Client: The target is a homeodomain-like domain with this sequence: MSNPKHDWYGHAVKQVKKYPDKLIAENTAQSALWMYAINKAIKQTEGMDNGEDRMKAVQLVYFEDRYTIAGAADKLGYAEMTIRRWLSAFANLAGEYAGY
My starting design is a 78-residue minibinder: SLSESDKKYLRRIRKIVDVIQEIKNEWKSASKAERKFYKRIKNILIGDIEKLVAKQPHPEADKLLKEARKIVKEIEAQ

Modelled complex:
Amino acid sequence: MSNPKHDWYGHAVKQVKKYPDKLIAENTAQSALWMYAINKAIKQTEGMDNGEDRMKAVQLVYFEDRYTIAGAADKLGYAEMTIRRWLSAFANLAGEYAGY
Amino acid sequence: SLSESDKKYLRRIRKIVDVIQEIKNEWKSASKAERKFYKRIKNILIGDIEKLVAKQPHPEADKLLKEARKIVKEIEAQ
């Protein structure tokens, strides 16, 4: 798998981990753009192959921030690489919708 | 001619206007919960454009603000 990541990728992951409650609390234009971007990423991901399970992974690892990738992989019945790939795709999609 | 600083400023406002337009485009099909969520987002974004234009008046920024105000009124009329 290709290894290049955008320089904003870590920032996108940080924002996704704040969704929705911490972004709502920030109440800034930038947090509003992130809330919109993440909502768009959710809708698009739900429409993908494995969309339901992709969103379960995002919920467990990012939104709840309670599971490691390995823990989510075990819980959902997928390889760690699959979960890692799905999470990376989600963060990239969110950053693109946020205008990066 | 526009400076690079002006171009960056106007692109930021255009980005915000585009998001407000996208919210309008999605409004009719949005659930009640989504409309509440979108309403919060649009209110924050239009307020930001008002602040930006007030700080740095520019004829093109004024046009973008007028466009954003029109879109917001159209959303609220629904």
How does it sit?

Consultant: Two binder helices lie against a mostly helical patch of the target. Binder V19, I23, I41, I44 and L45 form a hydrophobic face over target A29, A32, L33, M35 and Y36. Around it, binder E26 and E34 form salt bridges with target K40 and K43. All structures and outcomes here come from computation, with no laboratory measurement. Each variant is compared with the reference, the best design so far.

Client: Binder F37 packs on target M35 and N39, and binder I44 on target N27, T28 and A32. Does F37->N/I44->F improve predicted binding?

Consultant: No, it makes it much worse, and no reliable pose emerges. Lost hydrophobic surface at 37 or added bulk at 44 could be responsible.

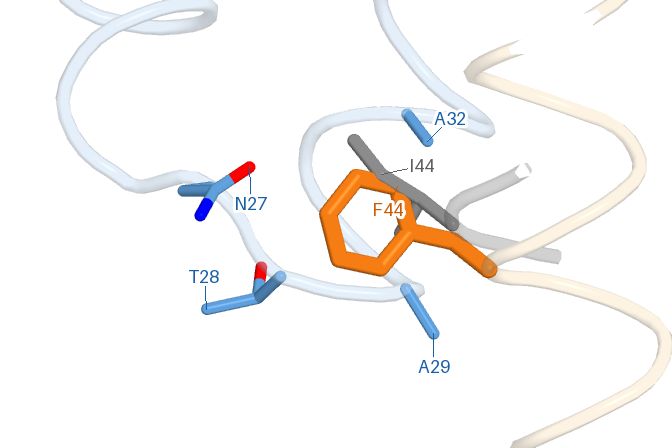
I44->F beside target N27, T28, A29 and A32, with the old side chain gray, the new one orange and target residues blue. These views use one predicted model apiece and draw its polar contacts as dashes; only those that persist from model to model count as bonds in the text.

Client: Binder I41 rests on target A32, M35 and Y36. Does I41->R make the modelled binding better?

Consultant: No, it is predicted to bind far worse, with no dependable placement. Arginine probably puts a charge in the hydrophobic center, where nothing compensates for burying it.

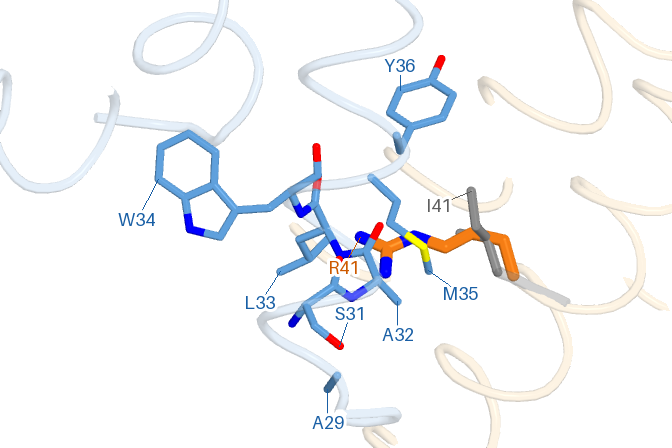
I41->R, laid onto the earlier pose, near target A32, M35 and Y36.

Client: Binder K15 lies on target L33 and hydrogen bonds to the backbone of target A98. Weaker or stronger with K15->L?

Consultant: Much weaker, by prediction. Leucine touches target L33 and G99 but cannot make that hydrogen bond, which likely matters. Binder I41 also loses target A32, and a new salt bridge from binder E26 to target K43 does not make up the difference.

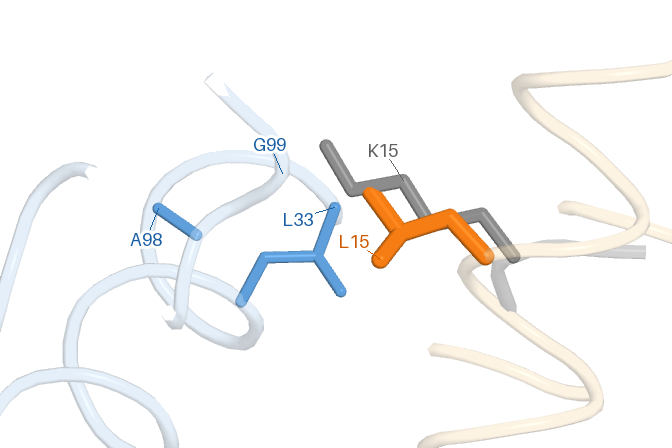
K15->L with target L33, A98 and G99.

Client: Binder E26 hydrogen bonds to target Y36 and pairs with target K40, while binder L45 covers target A29, A32 and L33. What consequence does E26->K/L45->E have?

Consultant: Predicted binding becomes far weaker, and the pose is uncertain. One replacement faces a lysine with a like charge and the other puts an acid on a nonpolar patch, so either could be the cause.

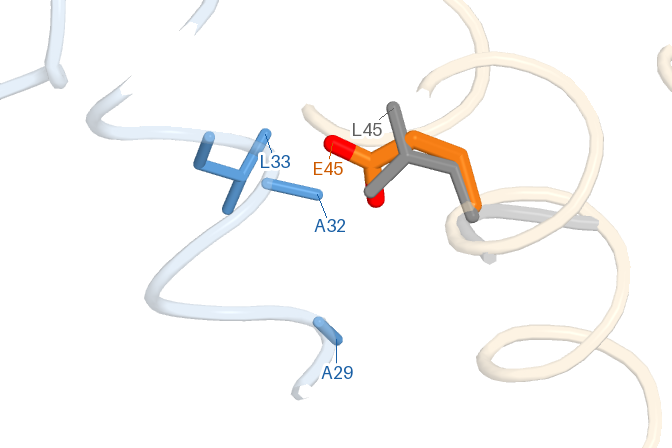
L45->E, laid onto the earlier pose, by target A29, A32 and L33.

Client: Binder E34 pairs with target K43. Gain, loss or no change from E34->D/L45->Y, which also alters that leucine on the nonpolar patch?

Consultant: A large predicted loss, without a trustworthy pose. Aspartate may be too short for the salt bridge, or tyrosine too large for the patch; the pair cannot tell us which.

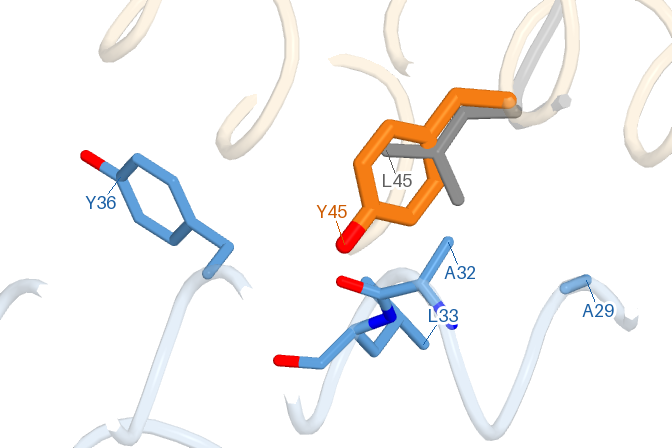
L45->Y, laid onto the earlier pose, near target A29, A32, L33 and Y36.

Client: What is your best estimate for E26->K alone, at the contact with target Y36 and K40?

Consultant: It weakens binding greatly, by this estimate, and leaves the placement unresolved. Repulsion from target K40 is the likely reason. This replacement suffices for a large loss, so the effect of L45->E remains unknown.

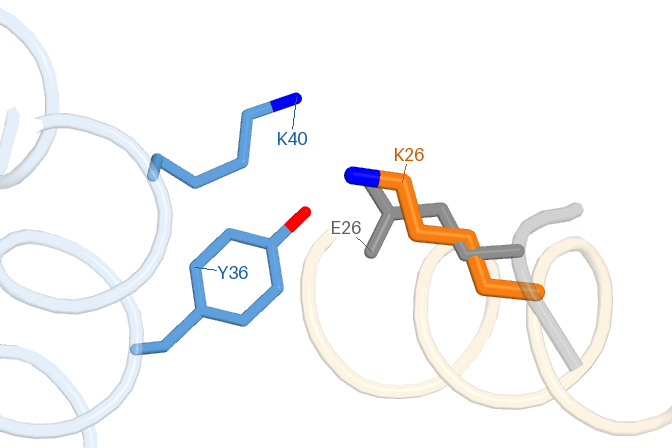
E26->K with target Y36 and K40.

Client: Does I44->F alone, against target N27, T28 and A32, improve binding?

Consultant: No, the prediction is much worse, with no credible pose. The ring probably cannot fit where the binder runs close to the target's loop. That leaves F37->N unjudged.

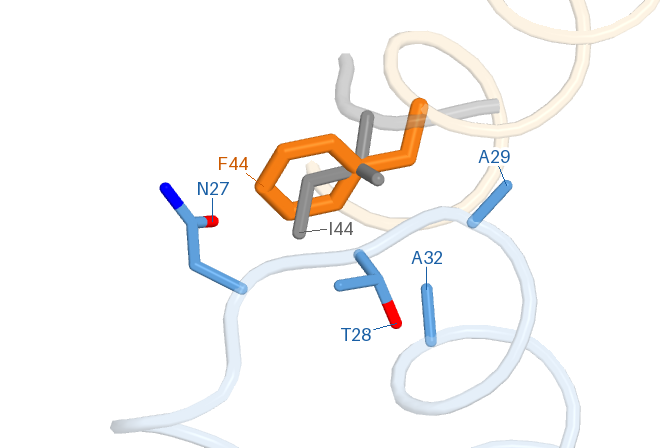
I44->F with target N27, T28, A29 and A32.

Client: Does E34->K, at the salt bridge with target K43, make it bind better?

Consultant: No, modelled binding is far worse and the binder finds no settled position. As at 26, attraction to a target lysine presumably turns into repulsion.

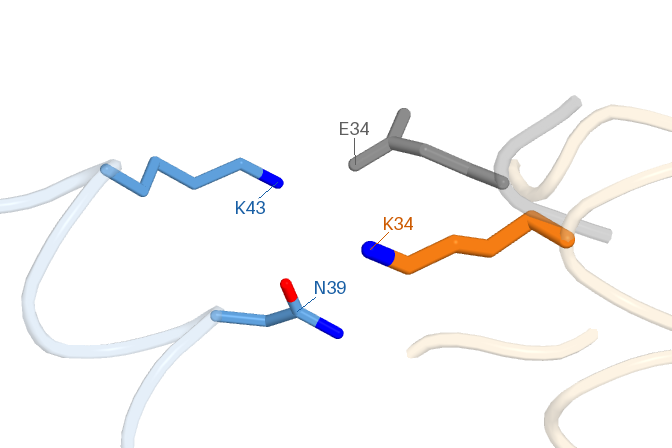
E34->K near target N39 and K43.

Client: Binder E22 packs on target Y36. Weaker or stronger with E22->Q?

Consultant: Neither, by prediction, so the reference stays. Glutamine packs on target Y36 too, suggesting that shape matters more than charge here.

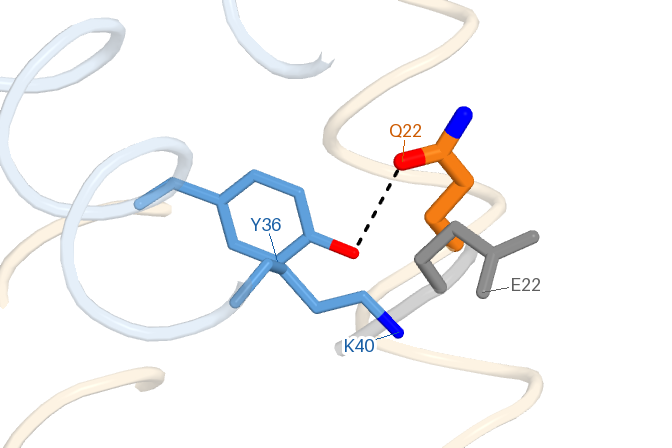
E22->Q with target Y36 and K40.

Client: What consequence does F37->L have, where the ring meets target M35 and N39?

Consultant: Predicted binding becomes stronger, and this variant is the new reference. Leucine keeps the contact with target N39. Binder E34 gains a hydrogen bond to that asparagine and packs on target K43, while binder E26 packs on target K40. The smaller side chain may let these polar neighbors settle closer.

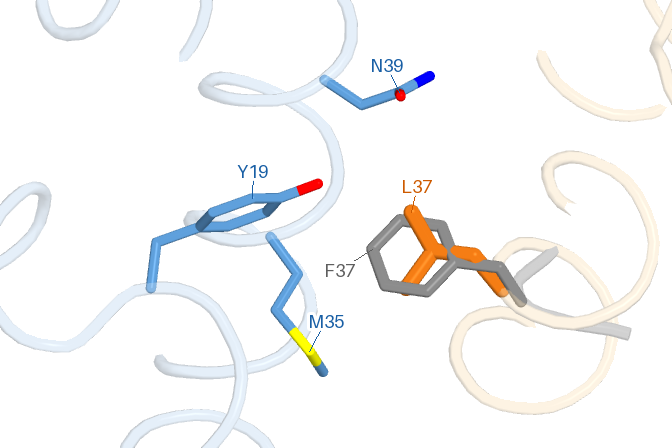
F37->L among target Y19, M35 and N39.

Client: Binder I23 leans on target Y36. Gain, loss or no change from I23->R?

Consultant: A large computed loss, with no convincing pose. A long, charged side chain probably disrupts the packing around the tyrosine, and nearby target K40 may repel it.

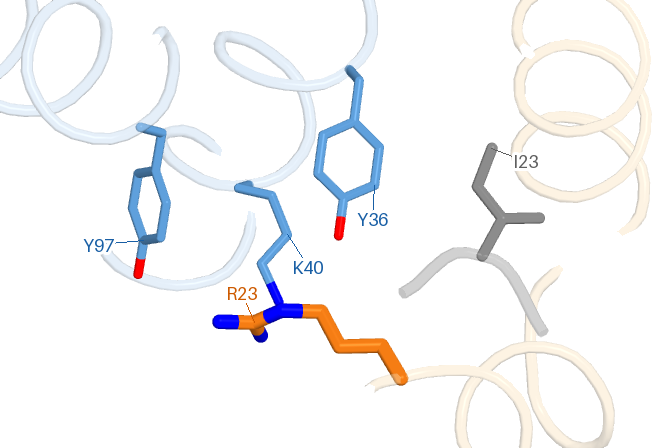
I23->R, laid onto the earlier pose, near target Y36, K40 and Y97.

Client: Binder V19 touches target L33 and Y36, and binder E34 now engages target N39 and K43. Would you estimate that V19->I/E34->L strengthens, weakens or preserves binding?

Consultant: It weakens it sharply, by this estimate. Binder I19 keeps only target Y36, and binder L34 just grazes target N39, with the salt bridge gone. Binder K15 leaves target L33 and binder E26 loses its hydrogen bond to target Y36, although binder R40 gains one to target N27. Removing the acid is a plausible cause, but I cannot separate the replacements.

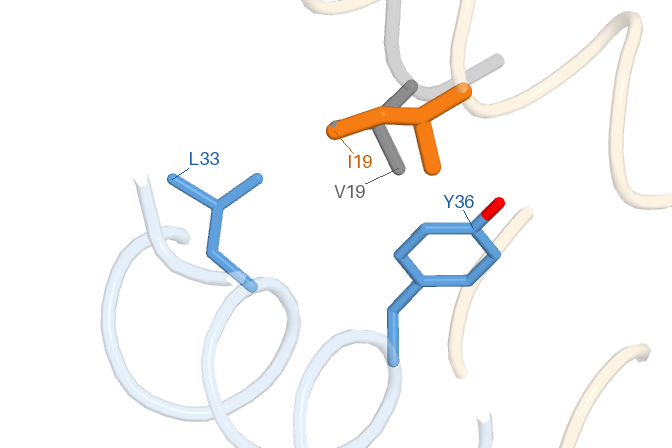
V19->I with target L33 and Y36.

Client: Binder I16 only brushes target A29, while binder Y38 packs on target Y36 and hydrogen bonds to target N39. Does I16->M/Y38->F improve binding?

Consultant: Yes, it is predicted to, and both replacements enter the reference. Methionine remains at the fringe of target A29. Phenylalanine keeps the packing on target Y36 without the hydrogen bond, and binder E26 loses its packing on target K40. These contacts do not explain the gain, and neither replacement can take the credit alone.

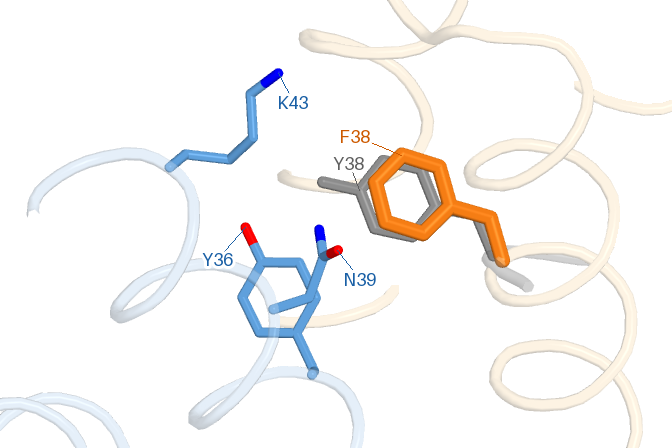
Y38->F with target Y36, N39 and K43.

Client: Does K15->R, at the contact with target L33 and the A98 backbone, make it bind better?

Consultant: No, predicted binding stays about the same, and lysine remains. Arginine preserves both interactions. Together with the leucine result, this suggests that the position needs a long hydrogen bond donor.

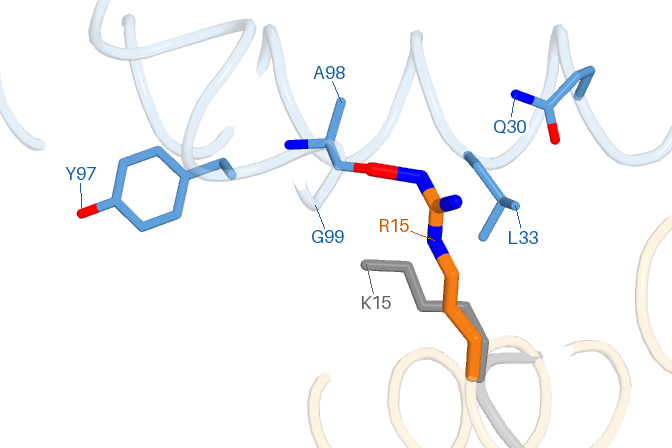
K15->R near target L33, A98 and G99.

Client: Binder D48 packs on target A29. Weaker or stronger with D48->S?

Consultant: Neither, in the model. Serine hardly reaches the alanine, so this edge contact seems to contribute little.

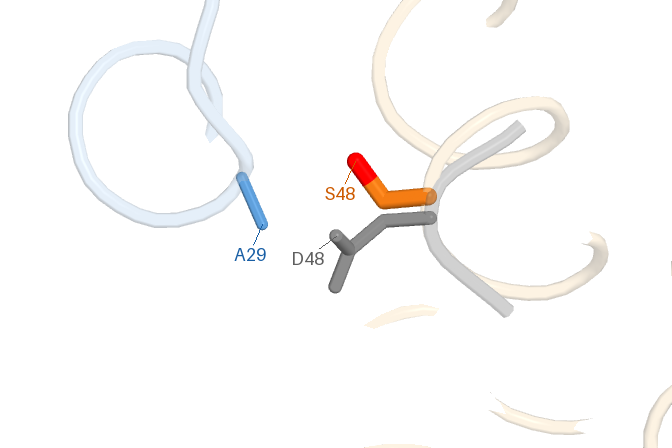
D48->S beside target A29.

Client: What consequence does L45->P have, where leucine covers target A29, A32 and L33?

Consultant: Modelled binding becomes much weaker. Proline makes no lasting target contact, and the binder shifts. Binder K15 and V19 come off target L33, and the bond to the A98 backbone goes. New contacts, including a salt bridge from binder E22 to target K40, do not compensate. Proline likely both removes packing and distorts the helix.

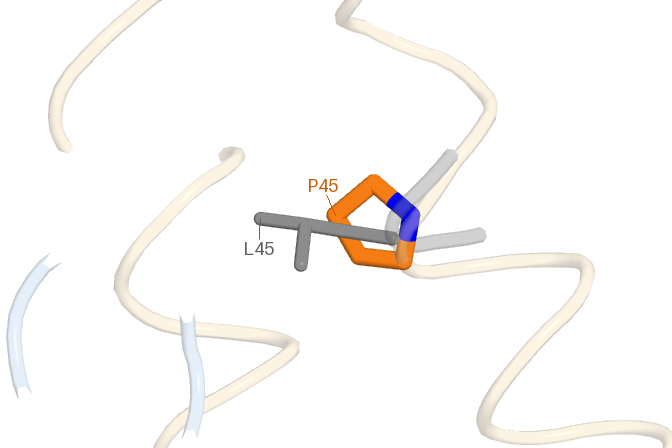
L45->P, with the old binder laid onto the new pose and no target residue close enough to draw.

Client: Gain, loss or no change from D48->E, again beside target A29?

Consultant: Essentially no predicted change, so aspartate stays. Glutamate also packs on the alanine, and the position appears tolerant of different lengths.

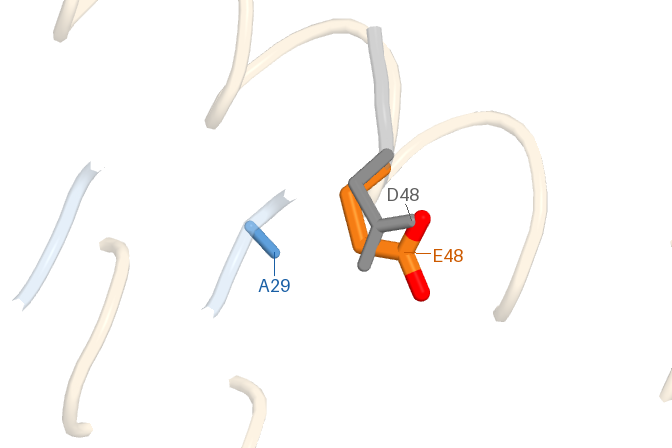
D48->E beside target A29.

Client: Binder R40 packs on target I24. What is your best estimate for R40->I?

Consultant: It strengthens binding, by this estimate, and joins the reference. Isoleucine still packs on target I24, while binder L37 gives up a contact with target M35. A compact hydrophobic side chain probably suits the target's isoleucine better than a flexible, charged one.

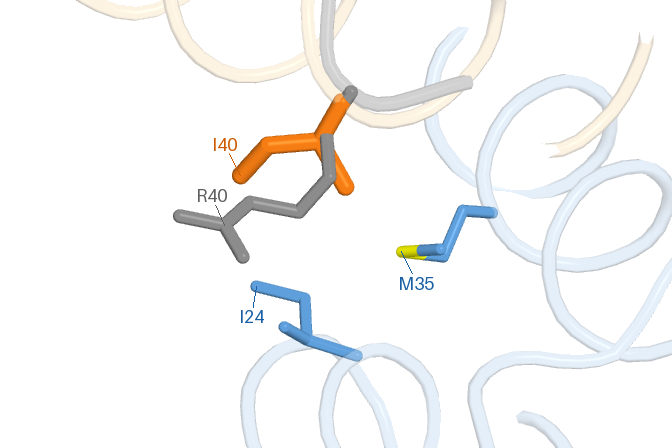
R40->I with target I24 and M35.

Client: Which design is best overall?

Consultant: The one carrying I16->M/F37->L/Y38->F/R40->I. It has a confidently modelled interface and is predicted to bind far better than the start: SLSESDKKYLRRIRKMVDVIQEIKNEWKSASKAERKLFKIIKNILIGDIEKLVAKQPHPEADKLLKEARKIVKEIEAQ

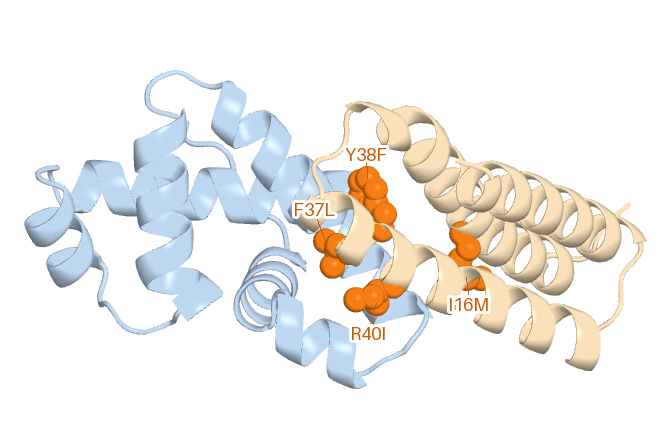
The whole final complex, with the target pale blue, the binder pale orange and side chains that differ from the start as orange spheres.

Client: So what does this target want from a binder?

Consultant: The predictions favor a closely fitted hydrophobic face. Binder I41, I44 and L45 cover the patch around target A32, while binder V19, I23 and F38 surround target Y36. At the margins, they favor leucine over phenylalanine at binder 37 and isoleucine over arginine at binder 40. F38 and M16 are supported only as a pair.

They also favor polar anchors: glutamates at binder 26 and 34, facing target K40 and K43, and lysine or arginine at binder 15, reaching the backbone of target A98. Binder 22 tolerates glutamine, and binder 48 serine or glutamate.

On the binder, they argue against lysine at 26 or 34, arginine at 23 or 41, leucine at 15, phenylalanine at 44 and proline at 45.